The target was tRNA 2-thiouridine synthesizing protein A from Rhodospirillaceae.

Target sequence: MTATDPPNADRTADRVLDARDLRCPLPVLRARKVLVGMEAGAVLEVCANDPASVEDFRRFCEQGAADLVAQHAEGDGLYRHWLRRRPA

Starting nanobody, numbered sequentially along its chain like the target: QVQLVESGGGLAQAGGSLRLSCAASGRISDDDVMAWFRQPPGKEREFVAAGLFSAGFTYYADSVKGRFTISRDNAKNTVYLQMNSLKPEDTAVYYCAAVPLDGRDVGKDPLYWGQGTQVTVSS

Co-folded model of the target and the binder:
């Protein structure tokens, strides 16, 4: 499993959440709140600067909160996570 | 304007159970997160569990998933942490917290904290 694969060039987000400067569990909780207000199948991009966010969003998705589309470590401590809203 | 009071801590044997309670007074938005953190001896405070109950969502640290359960009573005034299969490494002061999610960012920390309750697990 590659945690640092670049995002697919066709991957776009329907919304962007800025979760920089937030610590666990705030990025995943804010993402969940945003996701439940989005249409099923829509994609949320989350921007974080906590390296723990990589494992946090993996666990978040394993616990059924969303589908994990992609994760990308940008360098300079910046991370992006793409999450797909599941059906209600 | 919210006061959080933890209770239910104490001494347990490894493999045992405890149930912590967090009584909230004052106004808590249905969209606020209720969470538990803990501070083990000599270590920094760490996340344990959180609930966004209006969205039916709970989330756990890996170290406690499958053993601990966060829940809320029907009156929405008390949050619980059921701790099963306790281990000595669960020894910590446990804190209840209320965490705003309204988009107005007040920093990295939860807005309201309880006083903490000690949990000690002997081997």
């Amino acid at each position: 499993m590659t945690a640092t694969d670049p995002p697919n060039a066709d991957r776009t987000a329907d919304r962007v959440l800025d979760a920089r400067d937030l610590r666990c569990p705030l990025p995943v909780l804010r993402a969940r709140k945003v996701l439940v207000g989005m249409e099923a199948g829509a994609v949320l991009e989350v921007c974080a600067n906590d390296p723990a966010s990589v494992e946090d969003f993996r666990r978040f998705c394993e616990q059924g909160a969303a589908d994990l589309v992609a994760q990308h470590a940008e360098g300079d401590g910046l991370y992006r996570h793409w999450l797909r809203r599941r059906p209600a | 304007q919210v006061q959080l009071v933890e209770s239910g801590g104490g001494l347990a044997q490894a493999g045992g159970s405890l149930r912590l309670s967090c009584a909230a007074s004052g106004r808590i938005s249905d969209d606020d997160v209720m969470a538990w953190f803990r501070q083990p001896p000599g270590k920094e405070r760490e996340f344990v569990a959180a609930g966004l109950f209006s969205a039916g969502f709970t989330y756990y640290a890996d170290s406690v998933k499958g053993r601990f359960t966060i829940s809320r009573d029907n009156a929405k005034n008390t949050v619980y942490l059921q701790m099963n299969s306790l281990k000595p490494e669960d020894t910590a002061v446990y804190y209840c917290a209320a965490v705003p999610l309204d988009g107005r960012d007040v920093g990295k920390d939860p807005l309201y904290w309880g006083q903490g309750t000690q949990v000690t697990v002997s081997s």

Every structure and outcome here came from a model's prediction of the interface, and none was measured in a lab.

## Candidate 1

We began with F57->T + G107->E, which underperformed the starting design in silico. In the binder's CDR2, F57 had rested against target L29, R32, F60 and A65, while G107 in CDR3 only grazed target L22. Threonine offers much less nonpolar surface than a phenyl ring, a plausible cost, but the model could not place this candidate reliably.

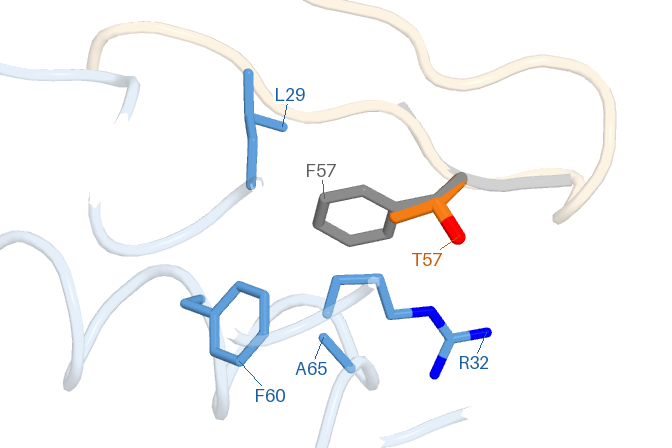
F57->T on the earlier pose near target L29, R32, F60 and A65, with the old side chain gray, the new one orange and target residues blue. Dashes in these pictures mark polar contacts in a single prediction; only those that persist from model to model count as bonds in the text.

## Candidate 2

Next came L52->R + F57->V, predicted to bind more weakly than the start. Binder L52, also in CDR2, had brushed target R32, so arginine there may have met a like charge. Valine kept position 57 hydrophobic but shortened its reach. With no trustworthy pose, both explanations stayed tentative.

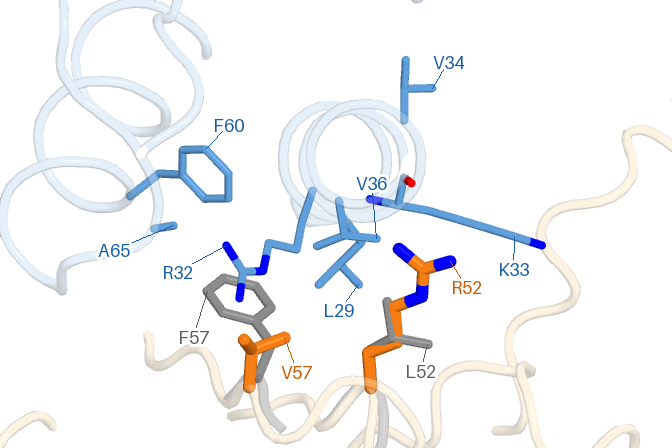
L52->R + F57->V on the earlier pose, near target L29, R32, K33 and F60.

## Candidate 3

A50->L + L101->F underperformed the start in silico. Binder A50 in CDR2 had touched target L29, and L101 in CDR3 had lain along target R30 and K33. Both replacements added bulk where surfaces already met, so crowding was possible, though the pose was too uncertain to tell.

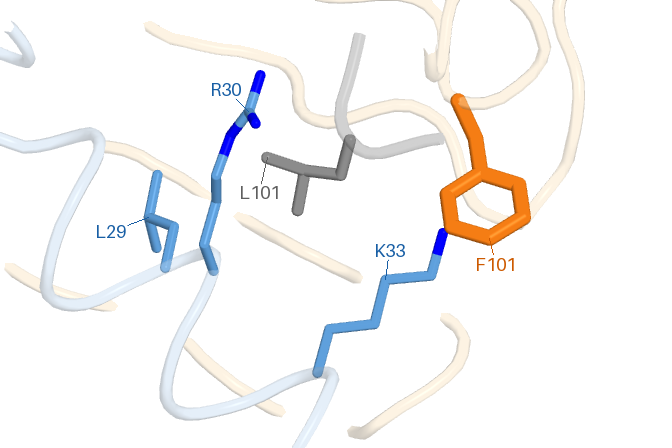
L101->F on the earlier pose, beside target L29, R30 and K33.

## Candidate 4

With L52->V + F57->R, predicted binding was far weaker than at the start, and again no dependable pose emerged. Valine shortened the binder's side chain near target R32. Arginine replaced a ring suited to target L29 and F60 with a positive charge, which probably fitted poorly on a nonpolar patch bordered by R32.

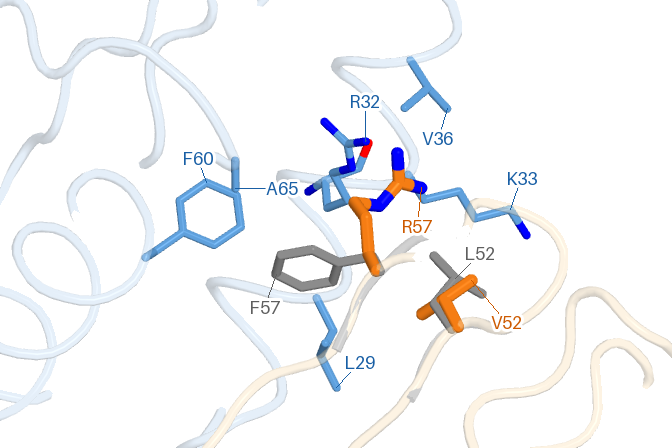
L52->V + F57->R on the earlier pose, near target L29, R32, F60 and A65.

## Candidate 5

D102->E + G103->R performed about the same as the start in silico. Both positions lay in the binder's CDR3. Glutamate only skimmed target K33, as aspartate had, and position 103 had no lasting contact before or after. These side chains apparently sat too far out to matter much.

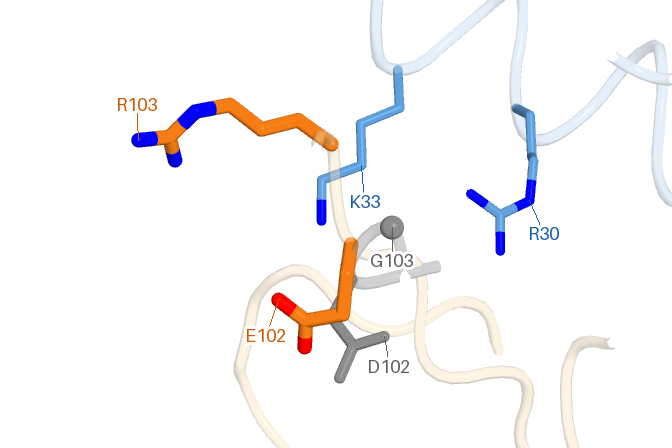
D102->E + G103->R, with target R30 and K33.

## Candidate 6

G107->D + D109->S also left predicted binding essentially unchanged. The pose moved, binder position 107 lost its faint touch on target L22, and position 109 swapped a glancing contact with target R23 for one with R30. Little seemed to be at stake in these CDR3 contacts, and the starting design remained the running best.

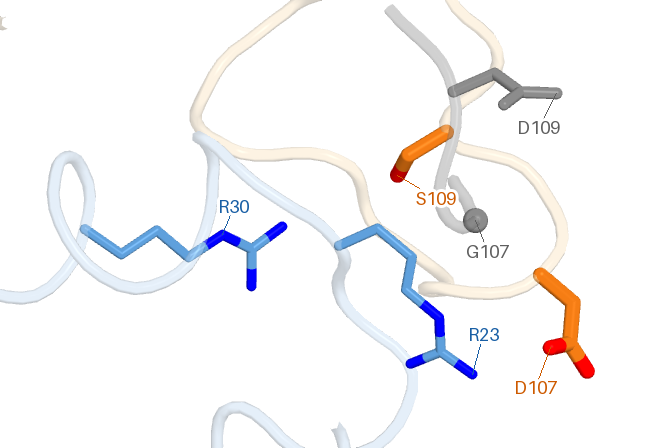
G107->D + D109->S, with target R23 and R30.

## Candidate 7

Y59->V + V99->Y outperformed the start in silico and became the running best. In CDR2, binder Y59 had spread across target P25, V28, R59, F60 and Q63 and hydrogen-bonded to the backbone of D56. Valine kept only V28. In CDR3, the new Y99 retained valine's contact with target L26 and extended to L29.

The binder also repositioned. Its F57 gained target V28, and its T58 formed backbone and side-chain hydrogen bonds to target Q63. Binder F37, A50 and F57 let go of target P25, L29 and A65, respectively. Shrinking one side chain and enlarging another may have seated the binder better, although neither mutation could be credited alone.

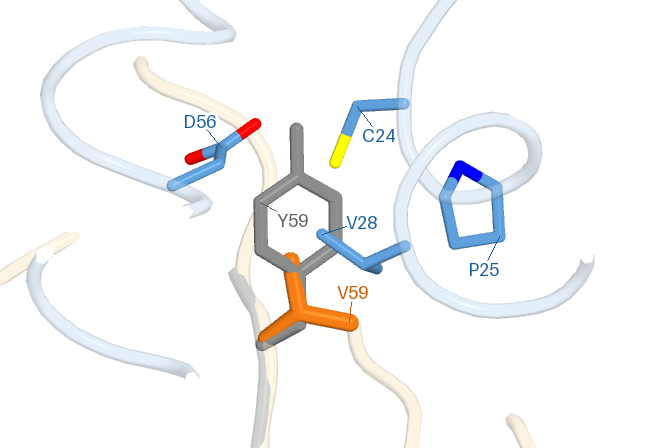
Y59->V with the old binder laid onto the new pose, near target C24, P25, V28 and D56.

## Candidate 8

A55->L + Y99->F was predicted to bind more weakly than the running best. In CDR2, leucine packed against target R32 and K33, where alanine had only brushed R32 and Q63. Without its hydroxyl, binder residue 99 kept target L26 but traded L29 for P25. As the pose shifted, binder L52 left target R32, and hydrogen bonds from binder T58 to Q63 and from the V106 backbone to R30 disappeared. The new packing apparently did not repay those losses.

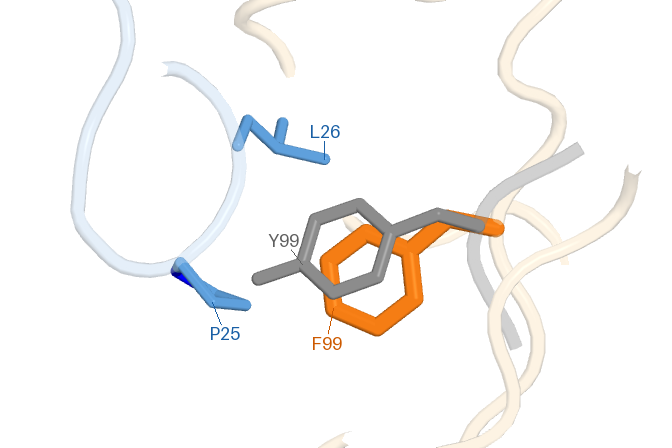
Y99->F with the old binder laid onto the new pose, near target P25 and L26.

## Candidate 9

For D105->N + V106->I, the prediction was tighter binding, making this the new running best. In CDR3, binder D105 had lacked a stable contact, whereas neutral asparagine lay against target R30. Isoleucine preserved valine's packing on target L29 and R30 and its backbone hydrogen bond to R30, while also reaching L26 and K33. Its extra carbon plausibly filled space along the target helix, since arginine and lysine offer nonpolar stems to pack against.

Elsewhere, binder D31 in CDR1 formed a salt bridge with target K33, binder L52 reached that same lysine, and the binder's A55 backbone hydrogen-bonded to target R32. These gains seemed to outweigh the loss of Y99 packing on target L29 and of hydrogen bonds from T58 to target Q63 and from L101 to target K33.

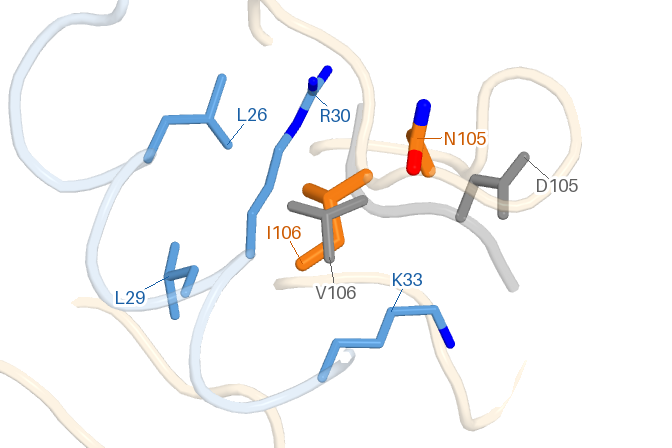
D105->N + V106->I, with target L26, L29, R30 and K33.

## Candidate 10

G51->A + P100->K underperformed the running best in silico. Neither binder position, in CDR2 and CDR3 respectively, held a contact before or after. Yet binder D31 and L52 lost their hold on target K33, and A55 lost its hydrogen bond to target R32, while framework K65 gained a salt bridge with target D56. Replacing glycine or proline changes backbone freedom, so the effect may have been indirect.

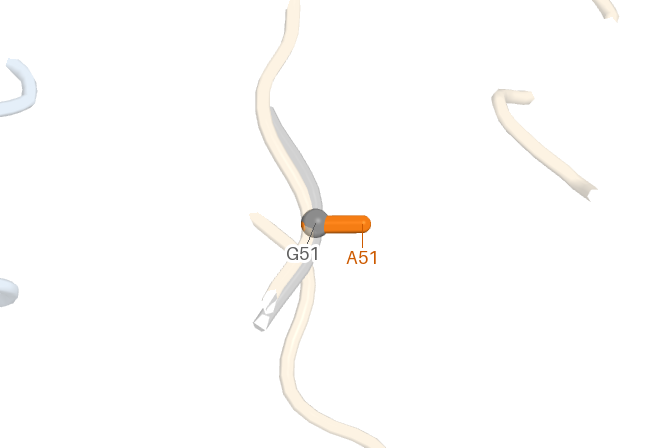
G51->A, with the old binder laid onto the new pose.

## Candidate 11

V59->L + G107->Y was predicted to bind far more weakly than the running best. Binder V59 had nestled against target V28 and L29, but leucine met P25 and D56 instead. Tyrosine at 107 merely grazed target L26 and R30, as glycine had. The binder's D31 and L52 contacts with target K33 and its A55 bond to R32 also vanished. Valine may have suited this pose better, though the tyrosine could have shared the blame.

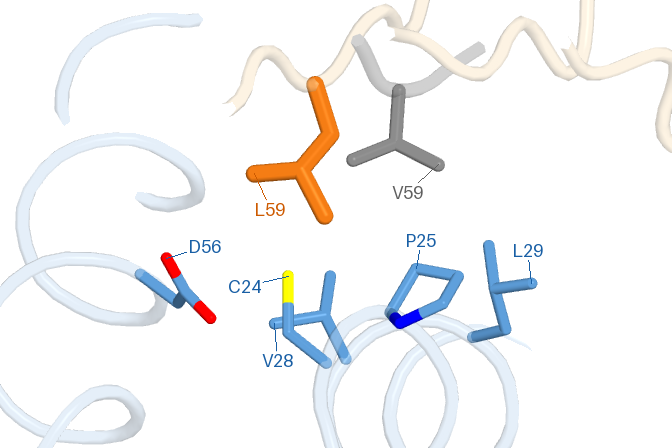
V59->L, with target P25, V28, L29 and D56.

## Candidate 12

P100->K + R104->Y outperformed the running best in silico and took its place. The contacts did not explain why. Binder K100 made no persistent contact, Y104 in CDR3 brushed target K33 just as arginine had, and binder D31 lost its salt bridge to K33. Removing a positive charge near that lysine might have helped. Notice that P100->K had now appeared in both a losing and a winning pair, so its own effect remained unclear.

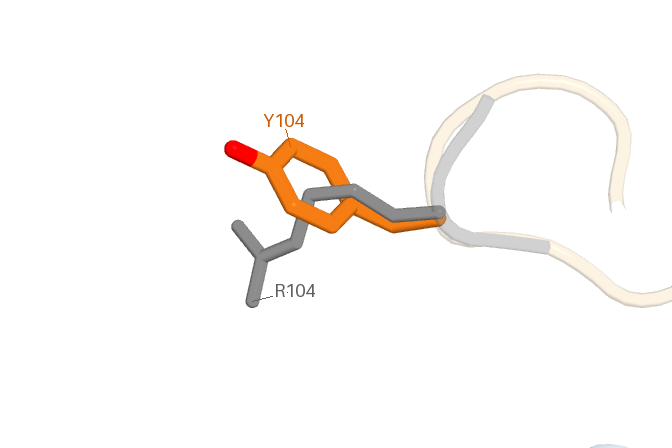
Close-up of R104->Y in the binder.

## Candidate 13

Predicted binding weakened relative to the running best with L52->N + G107->R. Binder L52 had packed along target R32 and K33, whereas polar asparagine scarcely reached R32. Arginine at 107 stayed in marginal contact with target L26 and R30. Despite some gains, the binder lost its A55 hydrogen bond to R32, its V59 packing on L29 and the salt bridge from framework D62 to target R59. Leucine probably matched the stems of R32 and K33 better.

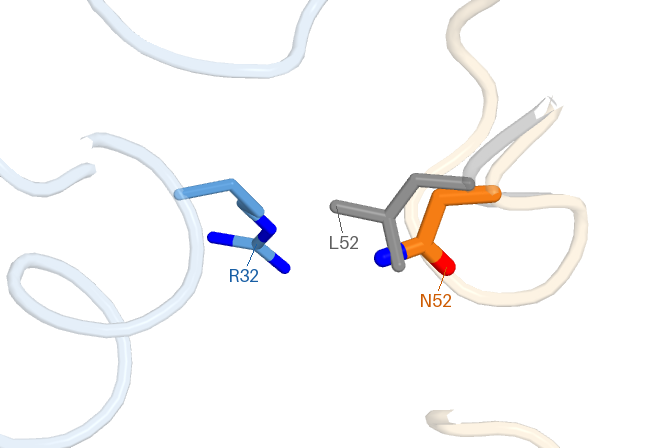
L52->N with the old binder laid onto the new pose, beside target R32.

## Candidate 14

G51->A + G107->R underperformed the running best in silico, with no change in contacts to account for it. Binder position 51 stayed clear of the target, and 107 still grazed target L26 and R30. Lost glycine flexibility or repulsion from R30 was conceivable, but neither was isolated.

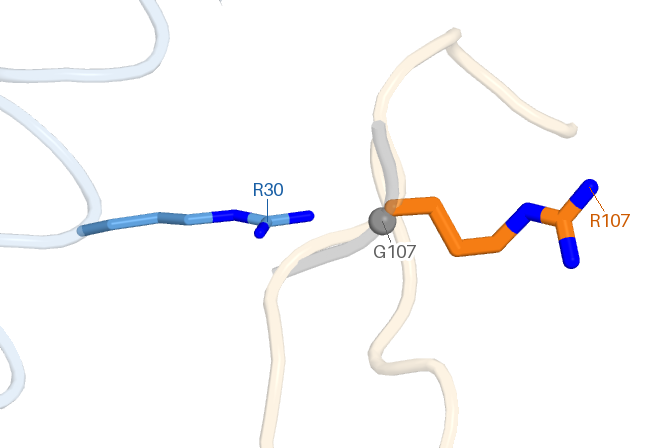
G107->R, beside target R30.

## Candidate 15

L52->T + F57->M fell far below the running best in silico. Threonine gave up target R32 and K33 for a faint touch on L29. Binder F57 had by now covered target V28, L29, R32, F60, Q63 and A65, and methionine failed to keep Q63 and A65. The backbone hydrogen bonds from binder A55 to target R32 and from T58 to Q63 went too, as did I106 packing on target K33. A flexible chain seemed a poor substitute for the broad, rigid ring.

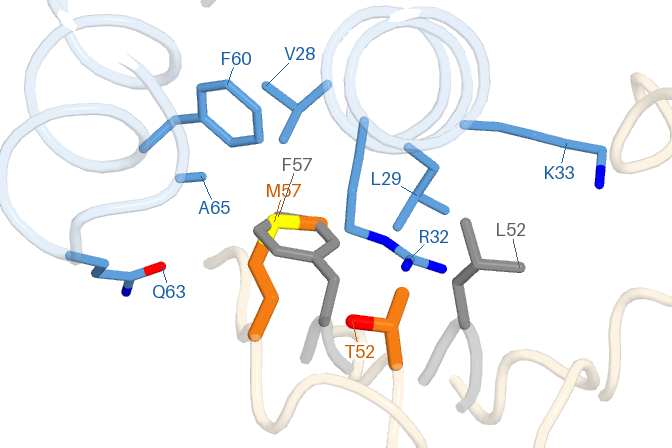
L52->T + F57->M, with target V28, L29, R32, K33, F60, Q63 and A65.

## Candidate 16

D31->S + T58->S was predicted to bind much more weakly than the running best. The local changes looked too small to explain that: binder position 31 lost a marginal contact with target K33, and S58 kept the backbone hydrogen bond to target Q63. Farther away, binder A55, V59 and D62 lost their links to target R32, L29 and R59, respectively. Threonine's branch may have helped to brace CDR2, or aspartate's charge may have mattered at a distance.

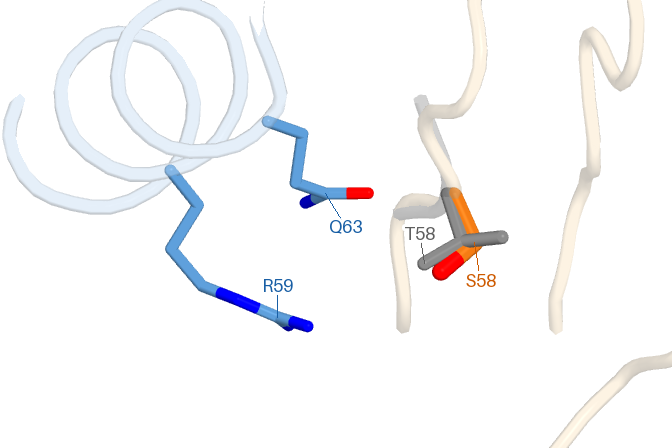
T58->S with the old binder laid onto the new pose, near target R59 and Q63.

## Candidate 17

L52->M + F57->M underperformed the running best by a wide margin in silico. Binder M52 kept target R32 and exchanged K33 for L29. M57 held target V28, F60 and Q63 but lost L29, R32 and A65. The binder's A55 hydrogen bond, V59 contact with target L29 and D62 salt bridge disappeared again. Both replacements were hydrophobic, which suggested that shape mattered as well.

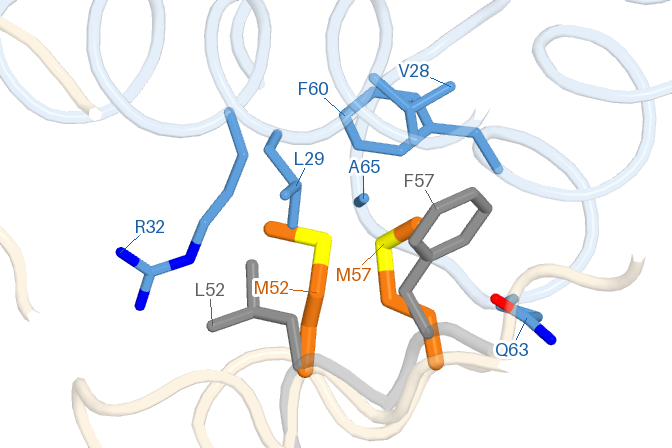
L52->M + F57->M with the old binder laid onto the new pose, near target V28, L29, R32, F60, Q63 and A65.

## The design and its target

The best design overall was candidate 12, carrying Y59->V + V99->Y + P100->K + R104->Y + D105->N + V106->I. It far outperformed the start in silico, and its interface was modelled with confidence.

Final sequence: QVQLVESGGGLAQAGGSLRLSCAASGRISDDDVMAWFRQPPGKEREFVAAGLFSAGFTVYADSVKGRFTISRDNAKNTVYLQMNSLKPEDTAVYYCAAYKLDGYNIGKDPLYWGQGTQVTVSS

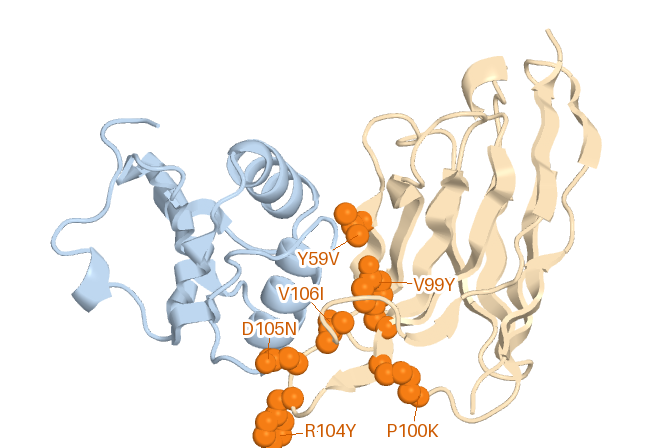
The final complex, with the target pale blue, the binder pale orange and side chains that differ from the start as orange spheres.

So what did this target want? The predictions favored nonpolar cover for its helical stretch from L26 to K33 and for nearby F60. In CDR2, that meant an aromatic ring at binder position 57, a compact valine at 59 against target V28 and L29, and leucine at 52 along target R32 and K33. In CDR3, they favored tyrosine at 99 on target L26, neutral asparagine at 105 on R30, and isoleucine at 106 spanning L26, L29, R30 and K33.

Polar contacts framed that packing. The backbones of binder A55, T58 and I106 hydrogen-bonded to target R32, Q63 and R30, while acidic D62 and D109 paired with target R59 and R23.

The predictions argued against replacing binder F57 or L52, losing G51, putting leucine at 59 or a bulky residue at 107, and trimming D31 and T58 together. Because mutations always came in pairs, these remained patterns rather than proven single-residue effects.